# Mutating a nanobody against a hydrolase

The target is a hydrolase: MWSEAECRRYWASSGGDEALALAATIAGREGEQMLRNFLASMFTPEFPKADIARVTEGSLKMPRSAAAKLLLSVMQADFRDVLPLIQRPTLCIGGKESHLGPEVMPWITSQIPGAKVAMFDTRHFVHLEKPAEFNATACTFLKEVDAASQ

The starting nanobody, numbered sequentially along its chain: QVQLQESGGGLVQAGGSLRLSCAASGRTYSINFMGWFRKAPGKEREFVAAINEPLLYIYYADSVKGRFAFSRDNAKNTVYLQMNSLKPEDTAVYYCVAKLSPRFGIRLAERWNYWGQGTQVTVSS

All structures and binding effects described here are computed, and none has been measured.

## Trial 1: P54F

Problem: Pro54, in the binder's CDR2, rests against the target's Phe38 and His99. What happens when it becomes phenylalanine?

Solution: The variant ranks worse, so the starting nanobody remains the working design. Phe54 keeps the same partners, but binder Asn32 stops packing against target His99, and binder Arg103 loses its hydrogen bond to the backbone of target Met75. The larger ring may disturb the surrounding fit.

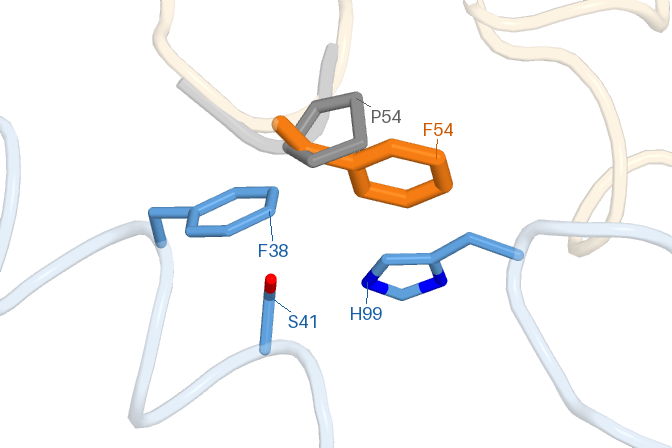
P54F beside target Phe38, Ser41 and His99, with the old side chain gray, the new one orange and target residues blue. Here and below, any dashes link polar atoms that lie close in one sampled model; a bond that most other predictions lack is treated as absent in the text.

## Trial 2: L100V

Problem: The binder's Leu100, in CDR3, only grazes target His99. Does a shorter valine matter?

Solution: The ranking is essentially unchanged, and leucine stays. Valine makes the same marginal contact, which suggests that neither side chain contributes much.

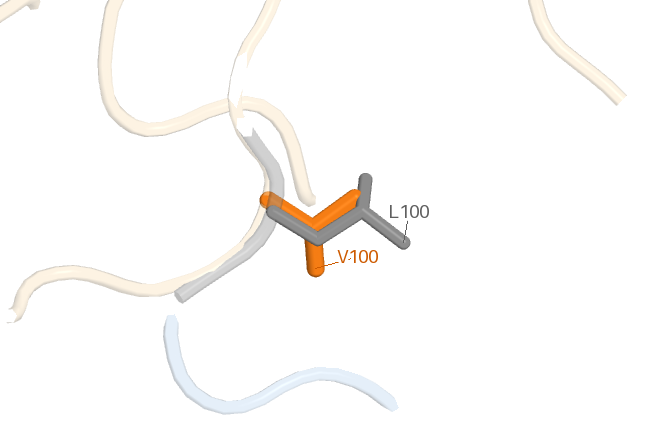
L100V, with no target residue near enough to be drawn.

## Trial 3: F104S

Problem: Phe104 in CDR3 lies among the target's Gly15, Glu18, Ala19, Leu22 and Met75. How does serine fare there?

Solution: The mutant is predicted to bind more weakly and is set aside. Serine reaches only target Gly15 and Glu18. The likely cost is the lost hydrophobic packing, which a small polar side chain cannot replace.

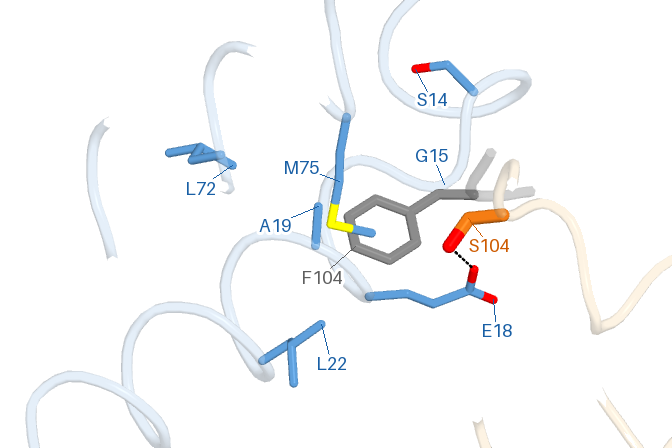
F104S among target residues including Gly15, Glu18, Ala19, Leu22 and Met75.

## Trial 4: R111E

Problem: Arg111 in CDR3 hydrogen-bonds to the backbone of target Ser13. What follows from reversing its charge with glutamate?

Solution: This variant ranks better and becomes the working design. Glu111 hardly touches Ser13 in this model. Binder Pro102 also leaves target Leu100, and binder Arg103 loses hydrogen bonds to the backbones of target Met75 and Ala77. These contacts do not explain the gain, though a more favorable charge balance is possible.

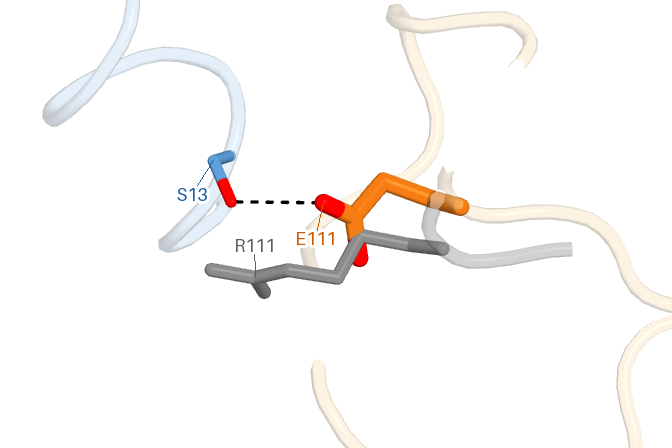
R111E next to target Ser13.

## Trial 5: L100V

Problem: With Glu111 in place, binder Leu100 still just brushes target His99. What does valine do in this setting?

Solution: Predicted binding stays about level, and the mutation is not kept. Val100 also skims His99, so the position again appears peripheral.

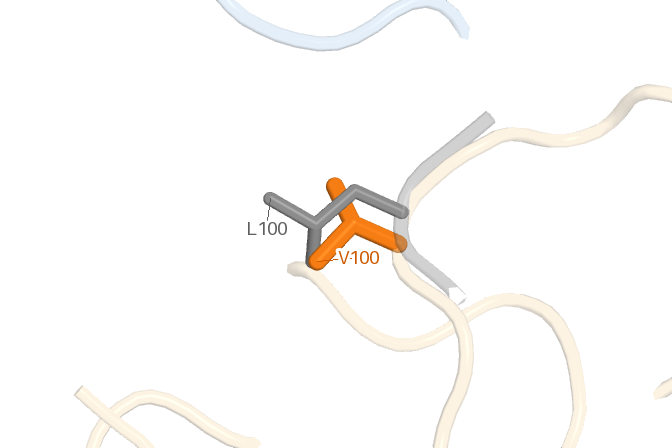
L100V, without any target residue in drawing range.

## Trial 6: N32V

Problem: Asn32 in CDR1 forms a hydrogen bond with the backbone of target His99. What is the effect of valine, similar in size but nonpolar?

Solution: The design ranks far worse, so asparagine stays. Val32 packs against His99, but its side chain cannot hydrogen-bond, and binder Leu56 loses contact with target Asn37. Packing seems a poor substitute for the polar link.

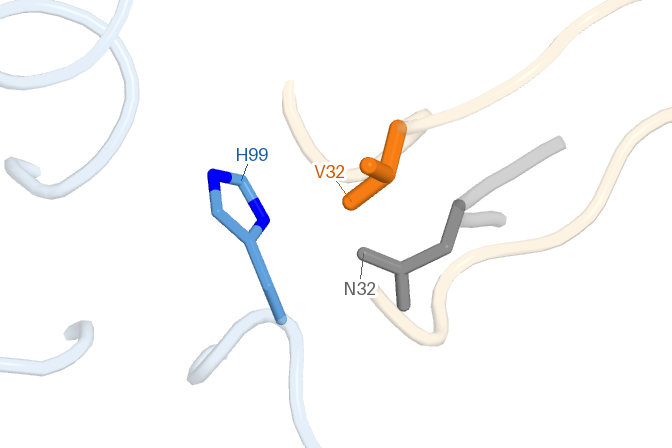
N32V alongside target His99.

## Trial 7: N32H

Problem: Suppose binder Asn32, with its bond to the target's His99 backbone, becomes histidine, a larger polar residue. How does that compare?

Solution: It is predicted to bind far more weakly than the working design and is dropped. His32 scarcely meets His99, and binder Leu56 again parts from target Asn37. Since valine and histidine both lose the hydrogen bond, the site probably depends on the reach and geometry of asparagine's amide.

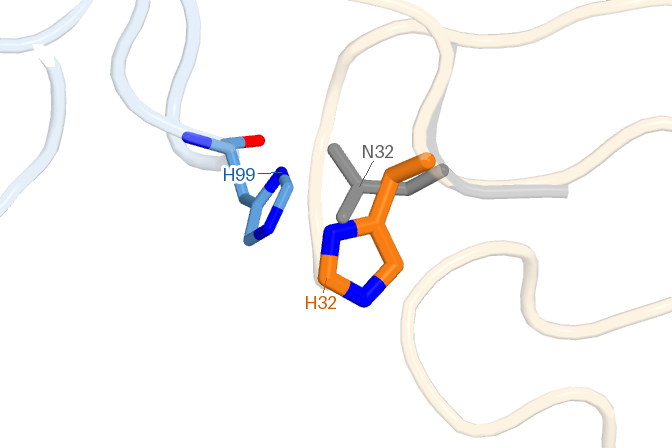
N32H alongside target His99.

## Trial 8: P54F

Problem: Binder Pro54 still sits against target Phe38 and His99. How does phenylalanine perform now that the working design carries R111E?

Solution: Again it ranks worse, and proline remains. Phe54 keeps those partners and even adds a backbone-to-backbone hydrogen bond with Phe38, so the contacts do not account for the result. Its bulk may be hard to accommodate.

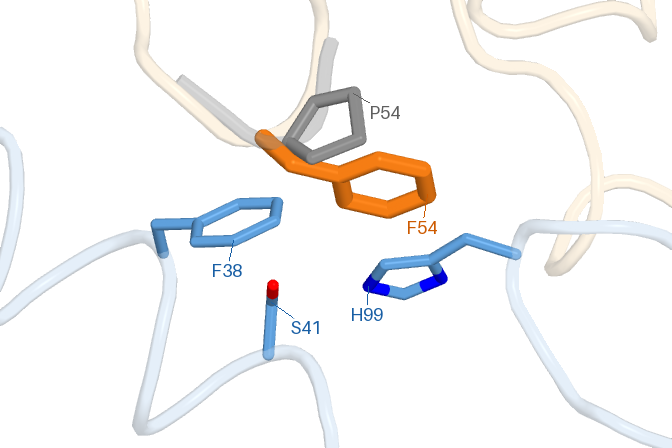
P54F with target Phe38, Ser41 and His99.

## Trial 9: Y29F

Problem: Tyr29 in CDR1 leans on target Glu97. What comes of removing its hydroxyl to give phenylalanine?

Solution: The nanobody is predicted to bind more tightly, and Y29F joins the working design. Phe29 retains Glu97 and also meets the target's Pro102, whose nonpolar ring plausibly suits it. In CDR3, binder Ser101 and Pro102 now pack against target Tyr10, with Ser101 hydrogen-bonding to its backbone. Part of the benefit may therefore be indirect.

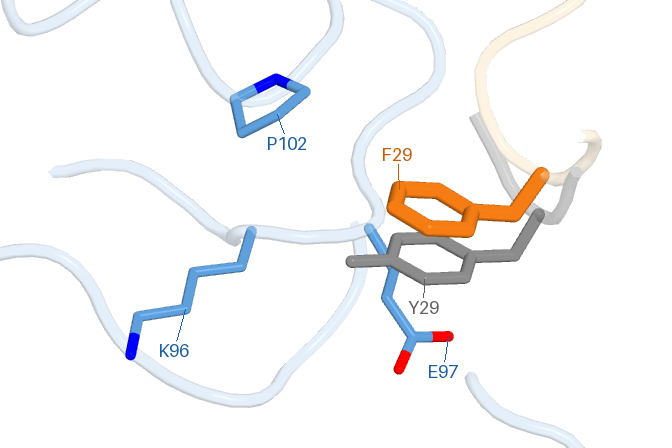
Y29F near target Lys96, Glu97 and Pro102.

## Trial 10: N113L

Problem: Asn113 in CDR3 lies against target Arg9. What if leucine takes its place?

Solution: The designs rank about equally, so Asn113 is retained. Leucine also contacts Arg9, while binder Asn32 loses its packing against target His99. The contact with Arg9 apparently does not require an amide.

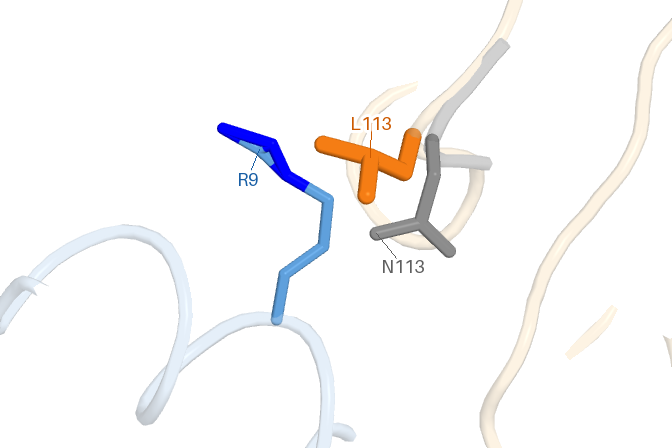
N113L beside target Arg9.

## Trial 11: F104L

Problem: Binder Phe104 now contacts target Gly15, Ala19, Leu22 and Met75, and its backbone hydrogen-bonds to that of target Ser14. What does leucine do here?

Solution: It ranks worse, and phenylalanine stays. Leu104 touches target Glu18, Ala19, Leu22 and Met75, but gives up Gly15 and the Ser14 bond. Together with the serine result, this suggests that the site favors a large, flat ring, and that hydrophobicity alone is insufficient.

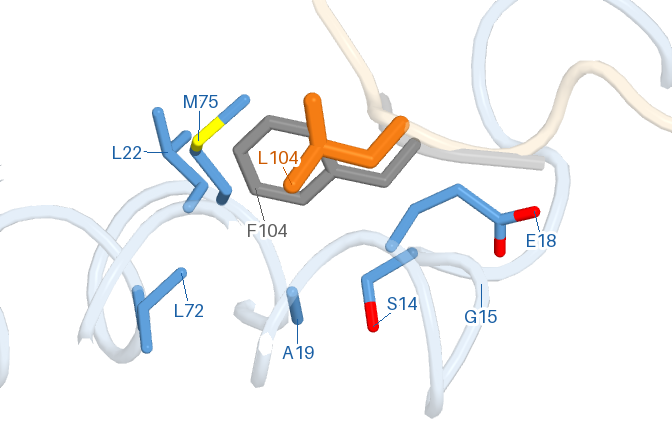
F104L among target residues including Ser14, Gly15, Glu18, Ala19, Leu22 and Met75.

## Trial 12: S101G

Problem: Ser101 in CDR3 packs against target Tyr10 and hydrogen-bonds to its backbone. How does the design respond to glycine?

Solution: It is predicted to bind far more weakly, so serine is kept. Gly101 only brushes target His99 and Leu100. Binder Pro102 shifts from target Tyr10 to target Leu100, and binder Arg103 loses its contact with target Trp11 and its bond to the backbone of target Ala77. Serine probably anchors this stretch of loop, positioning its neighbors as well.

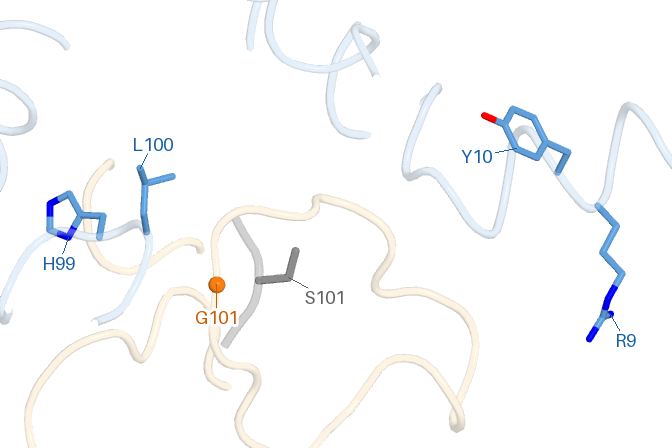
S101G with target Arg9, Tyr10, His99 and Leu100.

## Trial 13: Y59G

Problem: Tyr59 in CDR2 rests on target Glu18 and hydrogen-bonds to its backbone. What does glycine do at this position?

Solution: The variant ranks far worse and is discarded. It cannot be placed on the target with confidence, so its contacts are unknown. Losing the ring and its hydrogen bond is a plausible cause, as is a looser backbone.

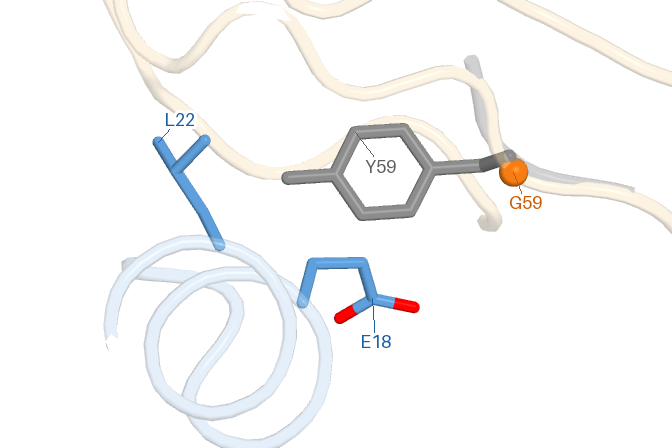
Y59G laid onto the earlier design's pose, with target Glu18 and Leu22.

## Trial 14: L56R

Problem: Leu56 in CDR2 makes only glancing contact with target Asn37. What changes with a long, charged arginine?

Solution: Predicted binding hardly moves, and leucine stays. Arg56 does pack against Asn37, but the contact may be too modest to repay the cost of ordering a flexible side chain.

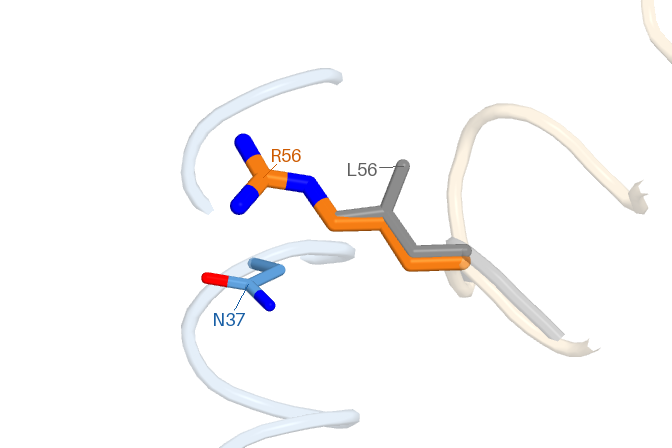
L56R next to target Asn37.

## Trial 15: L55F

Problem: Leu55 in CDR2 nestles among the target's Leu22, Phe38 and Leu71. How does the larger phenylalanine fare?

Solution: The mutant is predicted to bind more tightly and becomes the working design. Phe55 keeps those partners and extends to target Ile26 and Met34, while binder Pro54 gains a backbone-to-backbone hydrogen bond with target Phe38. The ring likely fills this hydrophobic patch between helices more completely.

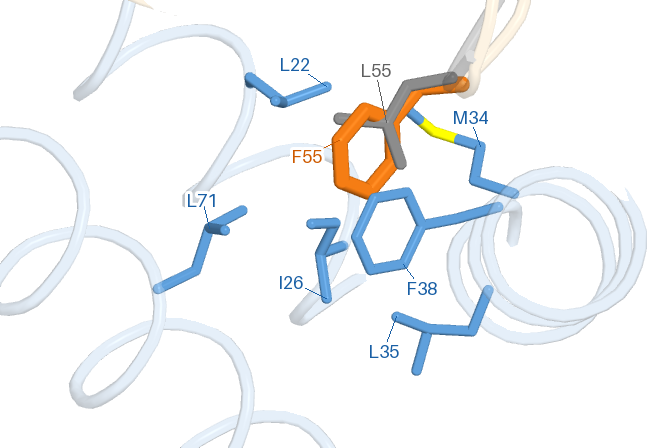
L55F among target Leu22, Ile26, Met34, Leu35, Phe38 and Leu71.

## Trial 16: F55G

Problem: Binder Phe55 now touches target Leu22, Ile26, Met34, Phe38 and Leu71. What happens if it becomes glycine?

Solution: The design ranks far worse, so Phe55 is kept. Gly55 has no stable contact with the target, and the nanobody adopts a different pose. The progression from glycine through leucine to phenylalanine suggests that hydrophobic bulk here helps seat the whole binder.

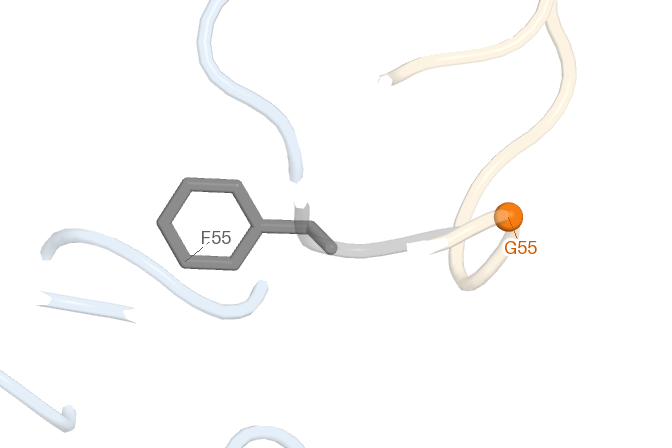
F55G, with the old binder laid onto the new pose and no target residue close enough to draw.

## Trial 17: P54G

Problem: Binder Pro54 contacts target Phe38 and His99, and shares a backbone hydrogen bond with Phe38. What is the result of glycine here?

Solution: It ranks about the same, and proline stays. Gly54 loses the packing but preserves the hydrogen bond, which needs no side chain. Given the phenylalanine results, avoiding bulk seems to matter more here than proline's own packing.

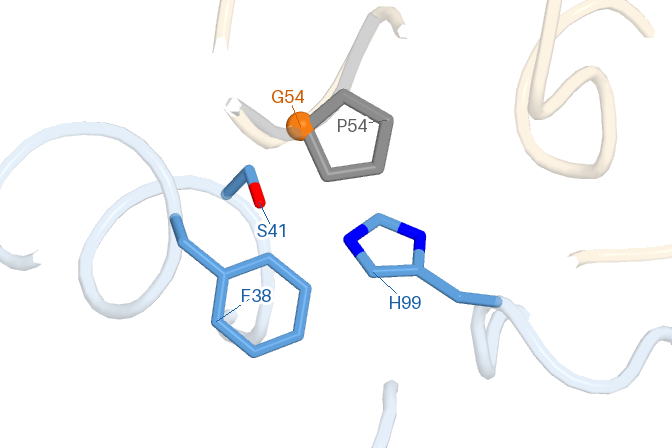
P54G beside target Phe38, Ser41 and His99.

## Trial 18: P102Y

Problem: The binder's Pro102, in CDR3, lies against target Tyr10. What difference, if any, does tyrosine make?

Solution: Predicted binding is much the same, and the mutation is not carried forward. Tyr102 keeps Tyr10 and adds target Met75 and Leu100. Binder Arg103 gains hydrogen bonds to the backbones of target Met75 and Gln76, and packs against Gln76. The contacts do not explain why no gain follows.

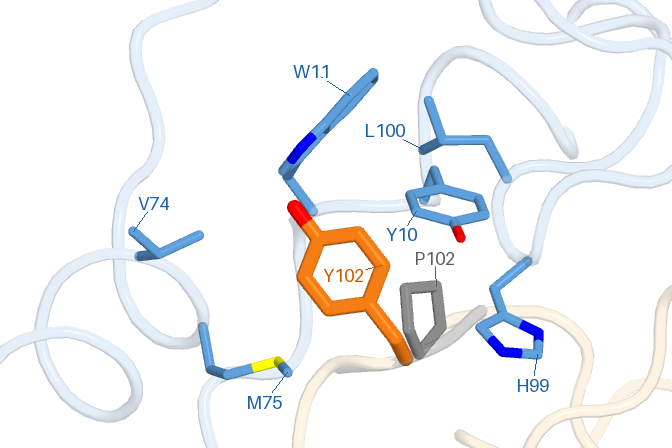
P102Y among target Tyr10, Trp11, Val74, Met75, His99 and Leu100.

## The final design: Y29F/L55F/R111E

The best design overall carries Y29F/L55F/R111E. It ranks far better than the starting nanobody, and its interface is predicted with confidence.

Its sequence is: QVQLQESGGGLVQAGGSLRLSCAASGRTFSINFMGWFRKAPGKEREFVAAINEPFLYIYYADSVKGRFAFSRDNAKNTVYLQMNSLKPEDTAVYYCVAKLSPRFGIRLAEEWNYWGQGTQVTVSS

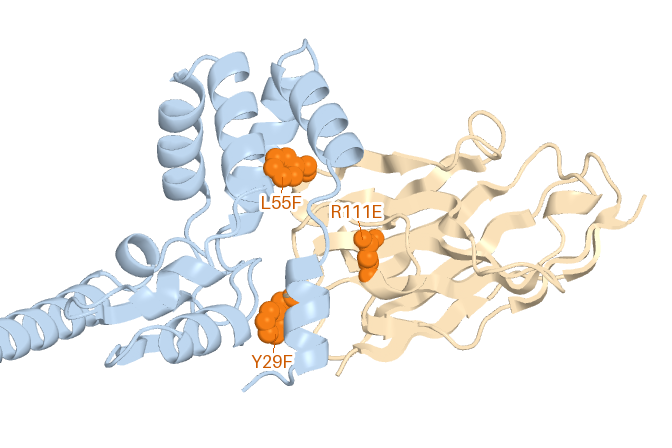
The whole final complex, with the target pale blue, the binder pale orange and the side chains changed by Y29F/L55F/R111E as orange spheres.

## What this target wants from a binder

The predictions favor aromatic side chains on the target's hydrophobic surfaces. Binder Phe55 covers target Leu22, Ile26, Met34, Phe38 and Leu71, while binder Phe104 lies against target Ala19, Leu22 and Met75. Leucine ranks worse at either position. At binder position 29, phenylalanine is preferred to tyrosine.

They also favor side chains that hydrogen-bond to the target's backbone: binder Asn32 to target His99, binder Tyr59 to target Glu18, and binder Ser101 to target Tyr10. At binder position 111, glutamate is preferred to arginine. It hydrogen-bonds to target Ser13 in the final model, although the reason for its advantage is uncertain.

The predictions argue against replacing those backbone-bonding residues, shrinking the rings at binder positions 55 and 104, or putting a bulky ring at 54, where proline or glycine serves. The mutations tried at binder positions 56, 100, 102 and 113 make little difference, even when they add contacts.